The target was a bacterial homoserine O-acetyltransferase.

Target sequence: MLVNQIGNGLSTSANNAPEPISGGHFPKVRIEDDVKAQYQLLTAHFGITQLELVVGGSMGAQQTYEWIVRYPDFMRKAAPIAGYAKNSEHDFIFTQTLMDTISSDPHFKDGFYDQAEMVPALKRQGNLWNVMGYSPEMFRQKAYQALGFDTAEAFAKGFTEEYFAVMDPNVLQTCAWKWQRGDVSRNTGGDLAAALGRVKAKVFVMPIDHDMFFIEEDCRLEQELIPNSEFRPLKTIWGHLGLFGMDKGYLDQVDRHLKELLSL

Starting nanobody binder, numbered sequentially along the chain: QVQLQESGGGLVQPGGSLRLSCAASGSISGIPLMGWYRQPPGKQREWVATIFPNGRAIYADSVKGRFAISRDNAKNTVYLQMNDLKPEDTAVYYCNADSLFSDSWGQGTQVTVSS

The two are predicted to dock like this:
């Protein structure tokens, strides 16, 4: 079961909350709050007592780590894909920079903006995703041409900028704030080794090799702290945004690893 | 997260045409990518076409020039016009709505191209 995150556009968020918590006044929500809400839904409403597999990519991987640390007896297996158990200082600075593309625009007005006036700020954030969300190798090989874009600039403007241009600034802010504060060591008073040591599930730690959001080596170091785990890196030149599945080889690797995990 | 419902599938002869519709339960104007995927018998799901809010569309090579995706934000509906259909276009066709942190899929509609 996949439960929608608190504060995105499909649940209560800064733009669909009633006053006084609408707009820029929406309460801050952490990864652990989402996982607690999901646990209450599964146990109290559906009466579920154990899961076979927990899997998620990006912020879903941050949730996967929180699940296996907070509720270690609730699942048999887990596969965090392209995400951290505890965010790095580099990732915090990156996500803060993403938030600043929105909040530094005078049209943002502390979250009480006119959507049309925010399009330039949204495109500026989209361009940071162009830099960090793909990889230098993807651009060097011109892999974007398979999507119908002749040049890197045409891809950056016509694909990524247009993707961000219609997004909700307040949803971006709440998601980035939540992302940058992913930290399972909060379960153990800041001791990451102790937190990951609680994990009982069989875990495949599955970073992306070209990922510039969640670095492969950082994920390997976290995997070493998880008792019953294997390091299963995924190879794609698409970097973090390979999660969108434009690389068939990436999808085949994910499928192969998850089938193996389910067979154990 | 929007709910998606596909319709318009069916049996058609090679060279024929079909138009698929995808009705959304809510506004699609703020959804960056709407698209169509298909799952041929015994194969993995594959990308077919994607449309942006501004009407820009991109296509898989196998359907380029034969298929046209369109988006009506006022009706919260996405369409796939499929022309010059071939037996290899036989699949379950799925509508997709993608935003940065969530992904929505319809239940699918069967398209069968057979003489």
């Amino acid at each position: 079961m996949l439960v929608n995150q608190i504060g995105n556009g499909l649940s209560t968020s800064a733009n669909n909350a009633p006053e006084p918590i609408s707009g820029g006044h929406f309460p801050k929500v952490r990864i652990e709050d989402d996982v607690k809400a999901q646990y209450q839904l599964l146990t109290a409403h559906f009466g579920i007592t154990q899961l076979e597999l927990v899997v998620g990519g990006s912020m879903g991987a941050q949730q996967t780590y929180e699940w296996i640390v907070r509720y270690p007896d609730f699942m048999r297996k887990a596969a965090p894909i392209a995400g951290y158990a505890k965010n790095s200082e580099h990732d915090f600075i990156f996500t803060q920079t993403l938030m600043d593309t929105i909040s530094s625009d005078p049209h943002f007005k502390d979250g009480f903006y006119d959507q049309a006036e925010m399009v330039p700020a949204l495109k500026r954030q989209g361009n940071l995703w162009n830099v960090m969300g793909y990889s230098p190798e993807m651009f060097r090989q011109k892999a974007y041409q398979a999507l119908g874009f002749d040049t890197a600039e045409a891809f950056a403007k016509g694909f990524t900028e247009e993707y961000f241009a219609v997004m909700d600034p307040n949803v971006l802010q709440t998601c980035a704030w939540k992302w940058q504060r992913g930290d399972v060591s909060r379960n153990t008073g800041g001791d990451l080794a102790a937190a990951l040591g609680r994990v009982k599930a069989k875990v495949f730690v599955m970073p992306i090799d070209h990922d510039m959001f969640f670095i492969e080596e950082d994920c390997r170091l976290e995997q070493e702290l998880i008792p019953n785990s294997e390091f299963r890196p995924l190879k794609t030149i698409w970097g973090h945004l390979g999660l969108f599945g434009m690389d068939k080889g990436y999808l085949d690797q994910v499928d192969r690893h998850l089938k193996e995990l389910l067979s154990l | 997260q929007v709910q998606l419902q596909e319709s318009g599938g069916g049996l058609v002869q090679p060279g024929g045409s079909l138009r698929l519709s995808c009705a959304a339960s809510g506004s699609i104007s703020g959804i960056p990518l709407m698209g169509w995927y298909r799952q041929p018998p015994g194969k993995q799901r594959e990308w077919v076409a994607t449309i942006f809010p501004n009407g820009r569309a991109i296509y898989a090579d196998s359907v380029k020039g034969r298929f046209a995706i369109s988006r009506d934000n006022a009706k919260n509906t996405v369409y796939l016009q499929m022309n010059d259909l071939k037996p290899e276009d036989t699949a379950v066709y799925y509508c997709n709505a993608d935003s940065l942190f969530s992904d929505s899929w319809g239940q699918g509609t069967q398209v069968t191209v057979s003489s």

The structures and binding effects described here, however plausible, were computed rather than measured.

## Round 1: P53A and D98E

The binder's Pro53, in CDR2, rested against the target's Val166, and its Asp98, in CDR3, hydrogen-bonded to the target's Tyr163. Carrying P53A and D98E, the binder was predicted to bind better than the starting sequence, and it became the working design.

The pose shifted. Ala53 stayed on Val166, while Glu98 gave up the hydrogen bond and lay against the target's Phe244. Removing proline may have let CDR2 settle more comfortably, but neither replacement was tested alone.

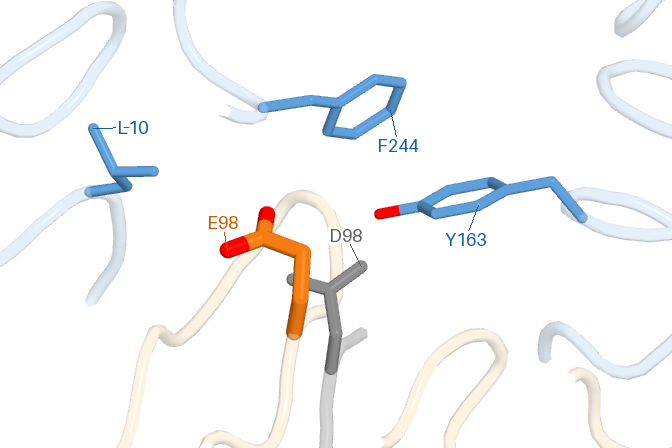
D98E near the target's Leu10, Tyr163 and Phe244, with the old side chain gray, the new one orange and target residues blue. Each close-up shows one of several predicted models, with close polar atoms joined by dashes; some don't hold up in repeat predictions, and the text doesn't count them.

## Round 2: F52K and F101H

The binder's Phe52 in CDR2 touched the target's Phe159, and Phe101 in CDR3 sat among the target's Met167, Val171, Leu172 and Cys175. With F52K and F101H, the predicted outcome was a steep decline in binding.

The variant could not be placed reliably and was dropped. Both replacements brought polar groups to largely nonpolar surfaces, where shedding water was probably too costly.

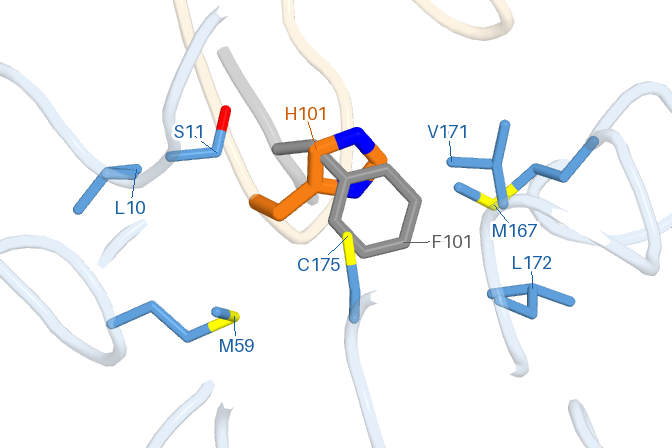
F101H, laid onto the earlier design's pose, with target residues including Met59, Met167, Leu172 and Cys175.

## Round 3: F52L and E98D

F52L put an aliphatic side chain in place of the ring touching the target's Phe159, and E98D restored the original residue beside the target's Phe244. In this variant, the binder's predicted hold was stronger, and it became the working design.

Leu52 reached both Phe159 and Glu162 of the target, and Asp98 remained against Phe244. The binder's Leu33 also gained contact with Phe159. Leucine, unlike lysine, kept position 52 hydrophobic, and its smaller size may have let the target's helix come closer. The reversion at 98 could also have contributed.

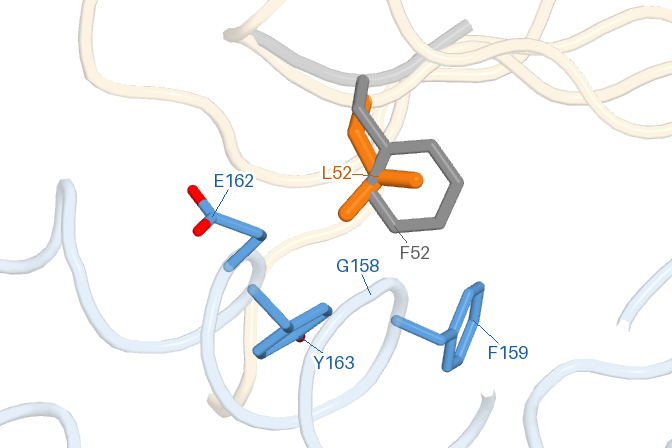
F52L with the target's Gly158, Phe159, Glu162 and Tyr163.

## Round 4: A53L and I58V

In the binder's CDR2, Ala53 met the target's Val166, and Ile58 spanned the target's Leu147, Phe149 and Phe159. A53L with I58V likely made a far poorer binder than the working design, which was kept.

Leu53 still touched Val166, but Val58 reached only Leu147. The binder's Pro32 also lost the target's Met167, and Leu52 lost Glu162. Valine was probably too short to cover the aromatic patch, and the bulkier residue at 53 may have pushed its neighbors away.

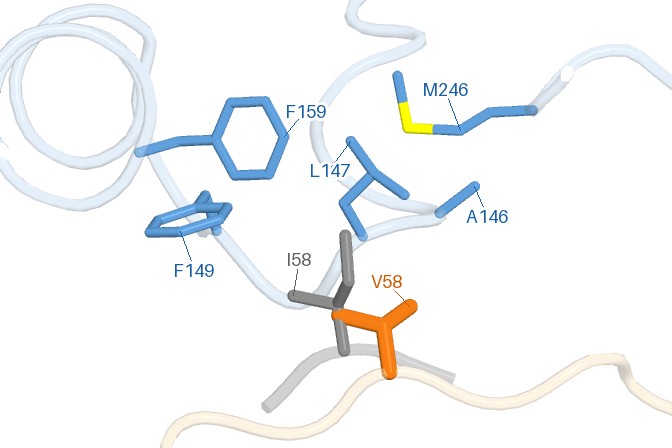
I58V with the target's Ala146, Leu147, Phe149, Phe159 and Met246.

## Round 5: P32V and F101L

The binder's Pro32, in CDR1, lay against the target's Tyr163, Val166 and Met167, while Phe101 filled a pocket lined by the target's Met59, Met167, Leu172 and Cys175. For the P32V and F101L variant, computed binding strength shrank sharply, and both replacements were discarded.

Val32 no longer reached Met167, and Leu101 touched only Val171 and Cys175. The binder's Leu33 lost Phe159, and a new hydrogen bond from framework Gln44 to the target's Asp255 did not compensate. Hydrophobicity alone seemed insufficient: proline's rigidity, phenylalanine's broad ring or both may have mattered.

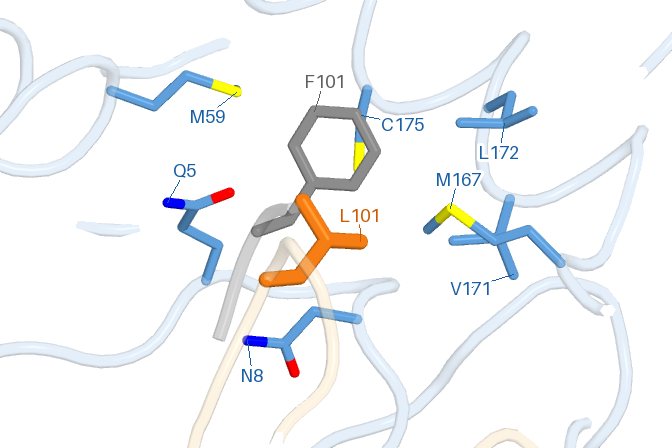
F101L with target residues including Met59, Met167, Val171, Leu172 and Cys175.

## Round 6: L33E and F101M

The binder's Leu33, in CDR1, nestled among the target's Phe159, Tyr163 and Phe244, and Phe101 occupied the pocket by the target's Met59. Carrying L33E and F101M, the binder was predicted to be severely impaired, so the working design stood.

No dependable pose emerged. Glutamate would have buried a charge among aromatic rings, and flexible methionine may have been a poor substitute for a flat ring.

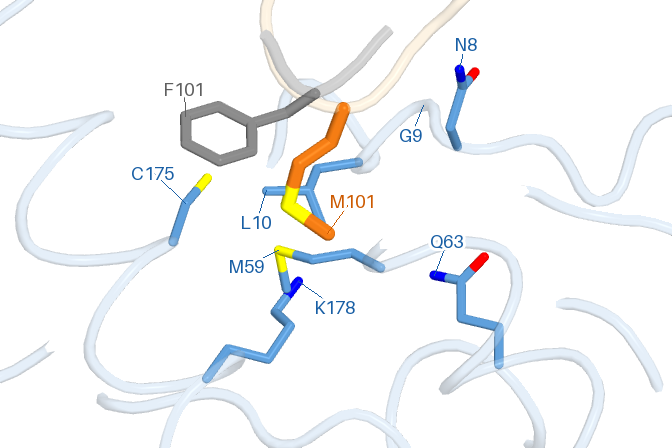
F101M, laid onto the earlier design's pose, with target residues including Leu10, Met59 and Cys175.

## Round 7: S29T and L33K

In the binder's CDR1, Ser29 only grazed the target's Val166, whereas Leu33 sat within the target's aromatic cluster. S29T and L33K brought a large decline in predicted binding and were not kept.

The variant's placement was again uncertain. Since S29T was a mild replacement at the edge of the interface, the charge at 33 was the likelier cause.

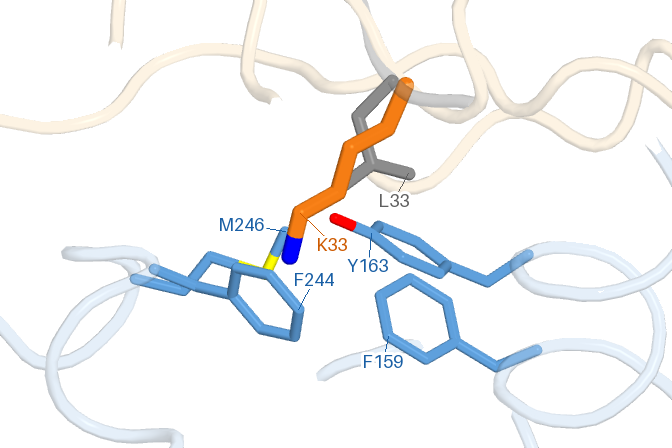
L33K, laid onto the earlier design's pose, with the target's Phe159, Tyr163, Phe244 and Met246.

## Round 8: G30M and R56S

The binder's Gly30 in CDR1 brushed the target's Val166, and Arg56 in CDR2 leaned on the target's Phe149. In the G30M and R56S variant, the modelled hold was weaker, and the working design was retained.

The pose moved, and Met30 found the target's Gln115, but Ser56 had no lasting partner. The binder's Pro32 lost Met167, and Ile58 lost Phe159. Arginine's long side chain can lie along an aromatic ring as serine cannot, which may explain part of the loss.

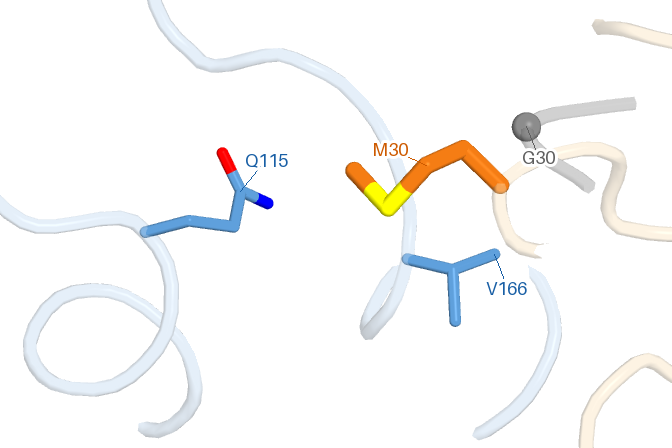
G30M with the target's Gln115 and Val166.

## Round 9: P32M and S102I

The binder's Pro32 sat against the target's Tyr163, Val166 and Met167, while Ser102 in CDR3 had only slight contact with the target's Asn8. P32M with S102I likely gave a much poorer binder than the working design, and the pair was set aside.

No trustworthy complex was obtained to show why. Losing proline may have loosened CDR1, or the branched isoleucine may have disturbed CDR3 next to Phe101.

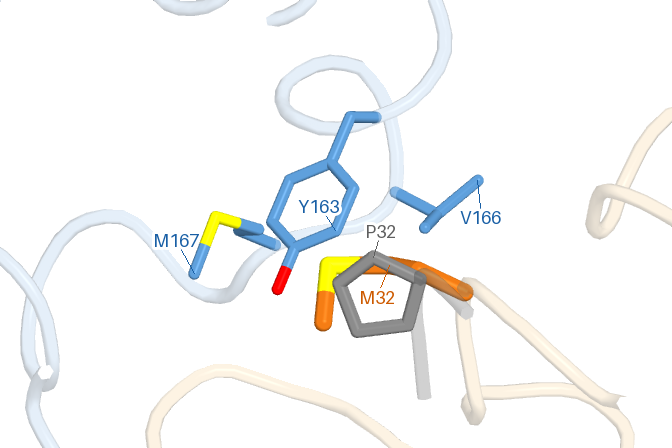
P32M with the target's Tyr163, Val166 and Met167.

## Round 10: I58S and S99I

The binder's Ile58 covered the target's Leu147, Phe149 and Phe159, and Ser99 in CDR3 lightly touched the target's Tyr163. For the I58S and S99I variant, predicted binding strength fell greatly, and the working design stayed.

The binder adopted a different pose, with Ile99 against the target's Met167 and Ser58 making no consistent contact. As with valine, shortening position 58 probably removed a hydrophobic support, though Ile99 could also have driven the rearrangement.

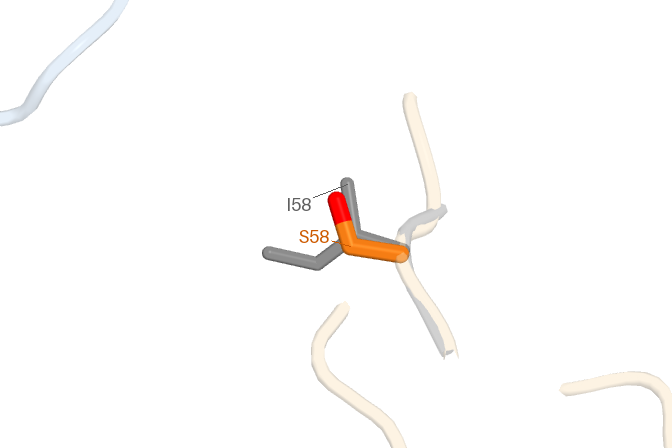
I58S, with the old binder laid onto the new pose and no target residue close enough to draw.

## Round 11: L33R and S102P

The binder's Leu33 contacted the target's Phe159, Tyr163 and Phe244, and Ser102 skimmed the target's Asn8. Carrying L33R and S102P, the binder was expected to bind far less well than the working design and was dropped.

Its position on the target was unresolved. Although arginine can stack on exposed rings, this site probably enclosed its charge too much. Proline may also have distorted CDR3.

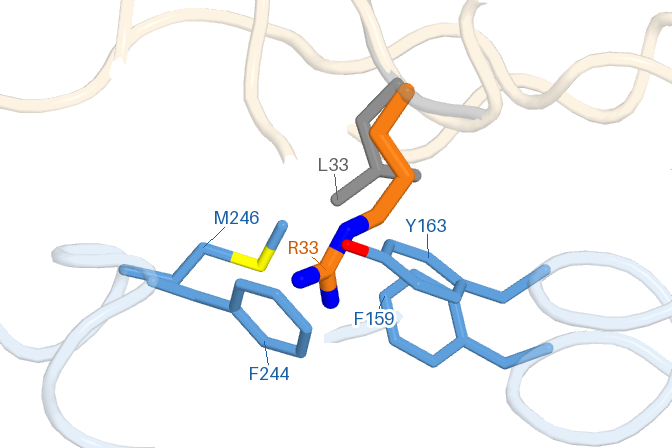
L33R, laid onto the earlier design's pose, with the target's Phe159, Tyr163, Phe244 and Met246.

## Round 12: L33F and A53P

L33F enlarged the binder residue facing the target's Phe159, Tyr163 and Phe244, and A53P restored proline beside the target's Val166. The computed outcome was a large decline in binding, and neither was carried forward.

Both new residues kept their predecessors' partners, but the surroundings suffered. The binder's Pro32 lost the target's Met167, while Leu52 lost its contact and Asn54 its hydrogen bond with the target's Glu162. The larger ring may have wedged the surfaces apart, or proline may have constrained CDR2, consistent with round 1.

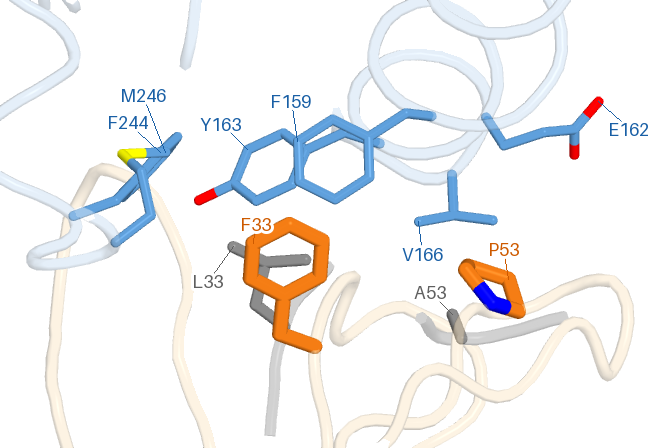
L33F and A53P with target residues including Phe159, Glu162, Tyr163, Val166 and Phe244.

## Round 13: G30N and I58M

The binder's Gly30 was marginally in contact with the target's Val166, and Ile58 lay across the target's Leu147, Phe149 and Phe159. In the G30N and I58M variant, the predicted hold was stronger, and this became the working design.

Asn30 remained peripheral, Met58 kept isoleucine's partners, and Leu52 lost the target's Glu162, so the contacts did not explain the gain. Methionine's reach may have fitted the patch better, consistent with the results for shorter residues, but G30N could not be excluded.

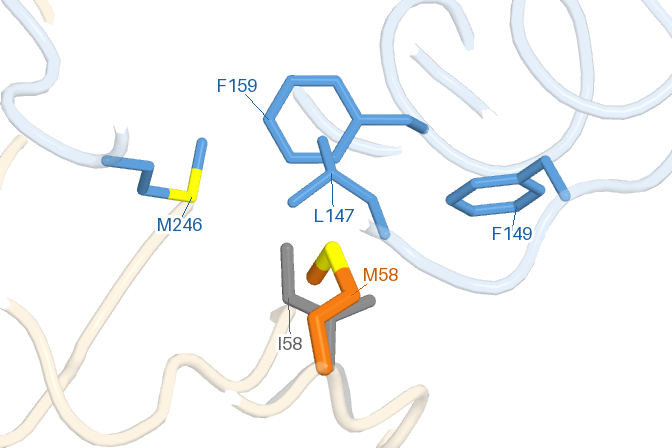
I58M with the target's Leu147, Phe149, Phe159 and Met246.

## Round 14: P32K and F101V

The binder's Pro32 still met the target's Tyr163, Val166 and Met167, and Phe101 still lay against the target's Met59, Met167, Leu172 and Cys175. P32K with F101V likely produced a far poorer binder than the new working design, which was kept.

Lys32 preserved proline's contacts, but Val101 left the pocket and merely grazed the target's Asn8. The binder's Leu100 also lost the target's Phe164. Valine was probably too small to anchor CDR3, though lysine may have shared the blame.

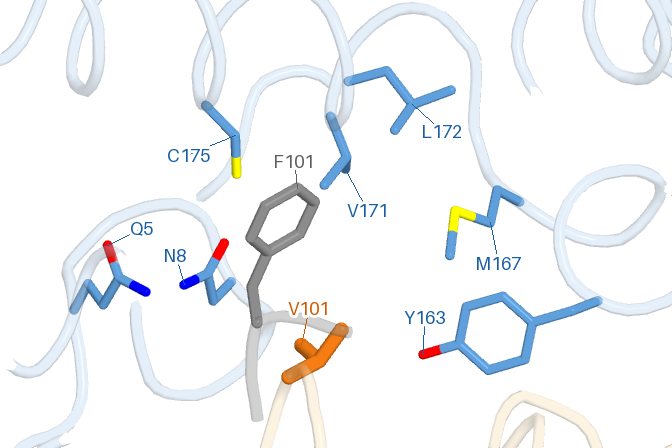
F101V with target residues including Asn8, Met167, Val171, Leu172 and Cys175.

## Round 15: P32K and S102E

P32K again replaced the proline beside the target's Tyr163, Val166 and Met167, this time with S102E, at a serine that brushed the target's Asn4 and Asn8. Predicted binding strength shrank sharply, and the variant was discarded.

Lys32 retained those partners and Glu102 still brushed Asn8, so the contacts revealed little. Because Phe101 was unchanged, the result suggested that lysine was costly in itself, through its charge or the loss of proline's rigidity. Glu102 remained a possible contributor.

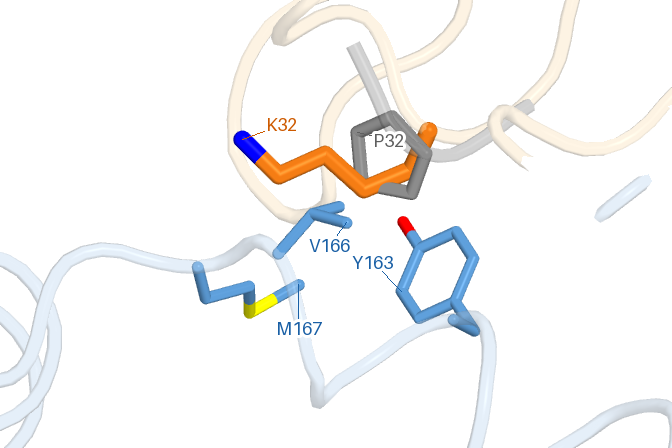
P32K with the target's Tyr163, Val166 and Met167.

## Round 16: L33D and D98N

The binder's Leu33 sat among the target's Phe159, Tyr163 and Phe244, and Asp98 both touched Phe244 and hydrogen-bonded to Tyr163. Carrying L33D and D98N, the binder was predicted to be greatly impaired, leaving the working design unchanged.

No convincing pose was found, as with every other charged residue tried at 33. Asparagine can still form hydrogen bonds, so burying Asp33 seemed the likelier problem.

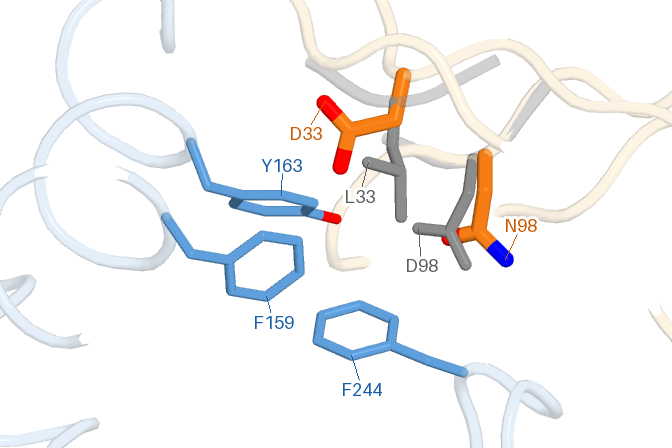
L33D and D98N, laid onto the earlier design's pose, with the target's Phe159, Tyr163 and Phe244.

## The resulting design and what the target favored

The best design came from round 13 and differed from the start by G30N, F52L, P53A and I58M. It was predicted to bind far better than the starting nanobody, with a confidently modelled interface.

Final sequence: QVQLQESGGGLVQPGGSLRLSCAASGSISNIPLMGWYRQPPGKQREWVATILANGRAMYADSVKGRFAISRDNAKNTVYLQMNDLKPEDTAVYYCNADSLFSDSWGQGTQVTVSS

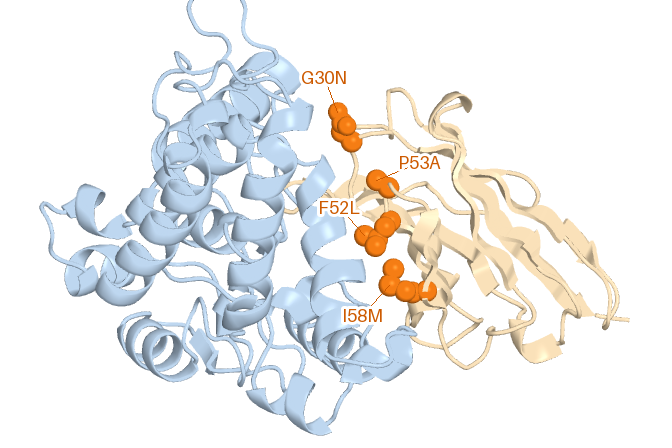
The whole final complex, with the target pale blue, the binder pale orange and side chains that differ from the start as orange spheres.

The predictions favored a close hydrophobic fit around the target's helix bearing Phe159, Tyr163 and Val166. The binder's Pro32 and Leu33 lay against this helix, and Leu100, never replaced, touched the target's Trp129, Tyr163, Phe164 and Met167. Phe101 filled the adjoining pocket of Met59, Met167, Leu172 and Cys175. Hydrogen bonds from Asp98 and the backbone of Leu100 held the target's Tyr163.

In the binder's CDR2, the favored combination was leucine at 52, a small alanine at 53, arginine at 56 against the target's Phe149, and a long hydrophobic residue at 58. The framework added contacts that were never varied, including Tyr37 with the backbone of the target's Phe244, Trp47 with Leu147 and Met246, and a salt bridge from Arg45 to Asp255.

Since replacements always came in pairs, these preferences remained inferences. The predictions argued most consistently against charge at binder position 33 and against replacing Pro32 or Phe101, even with other hydrophobic residues. With less evidence, they disfavored lysine at 52, extra bulk at 33 or 53, and shorter side chains at 56 or 58.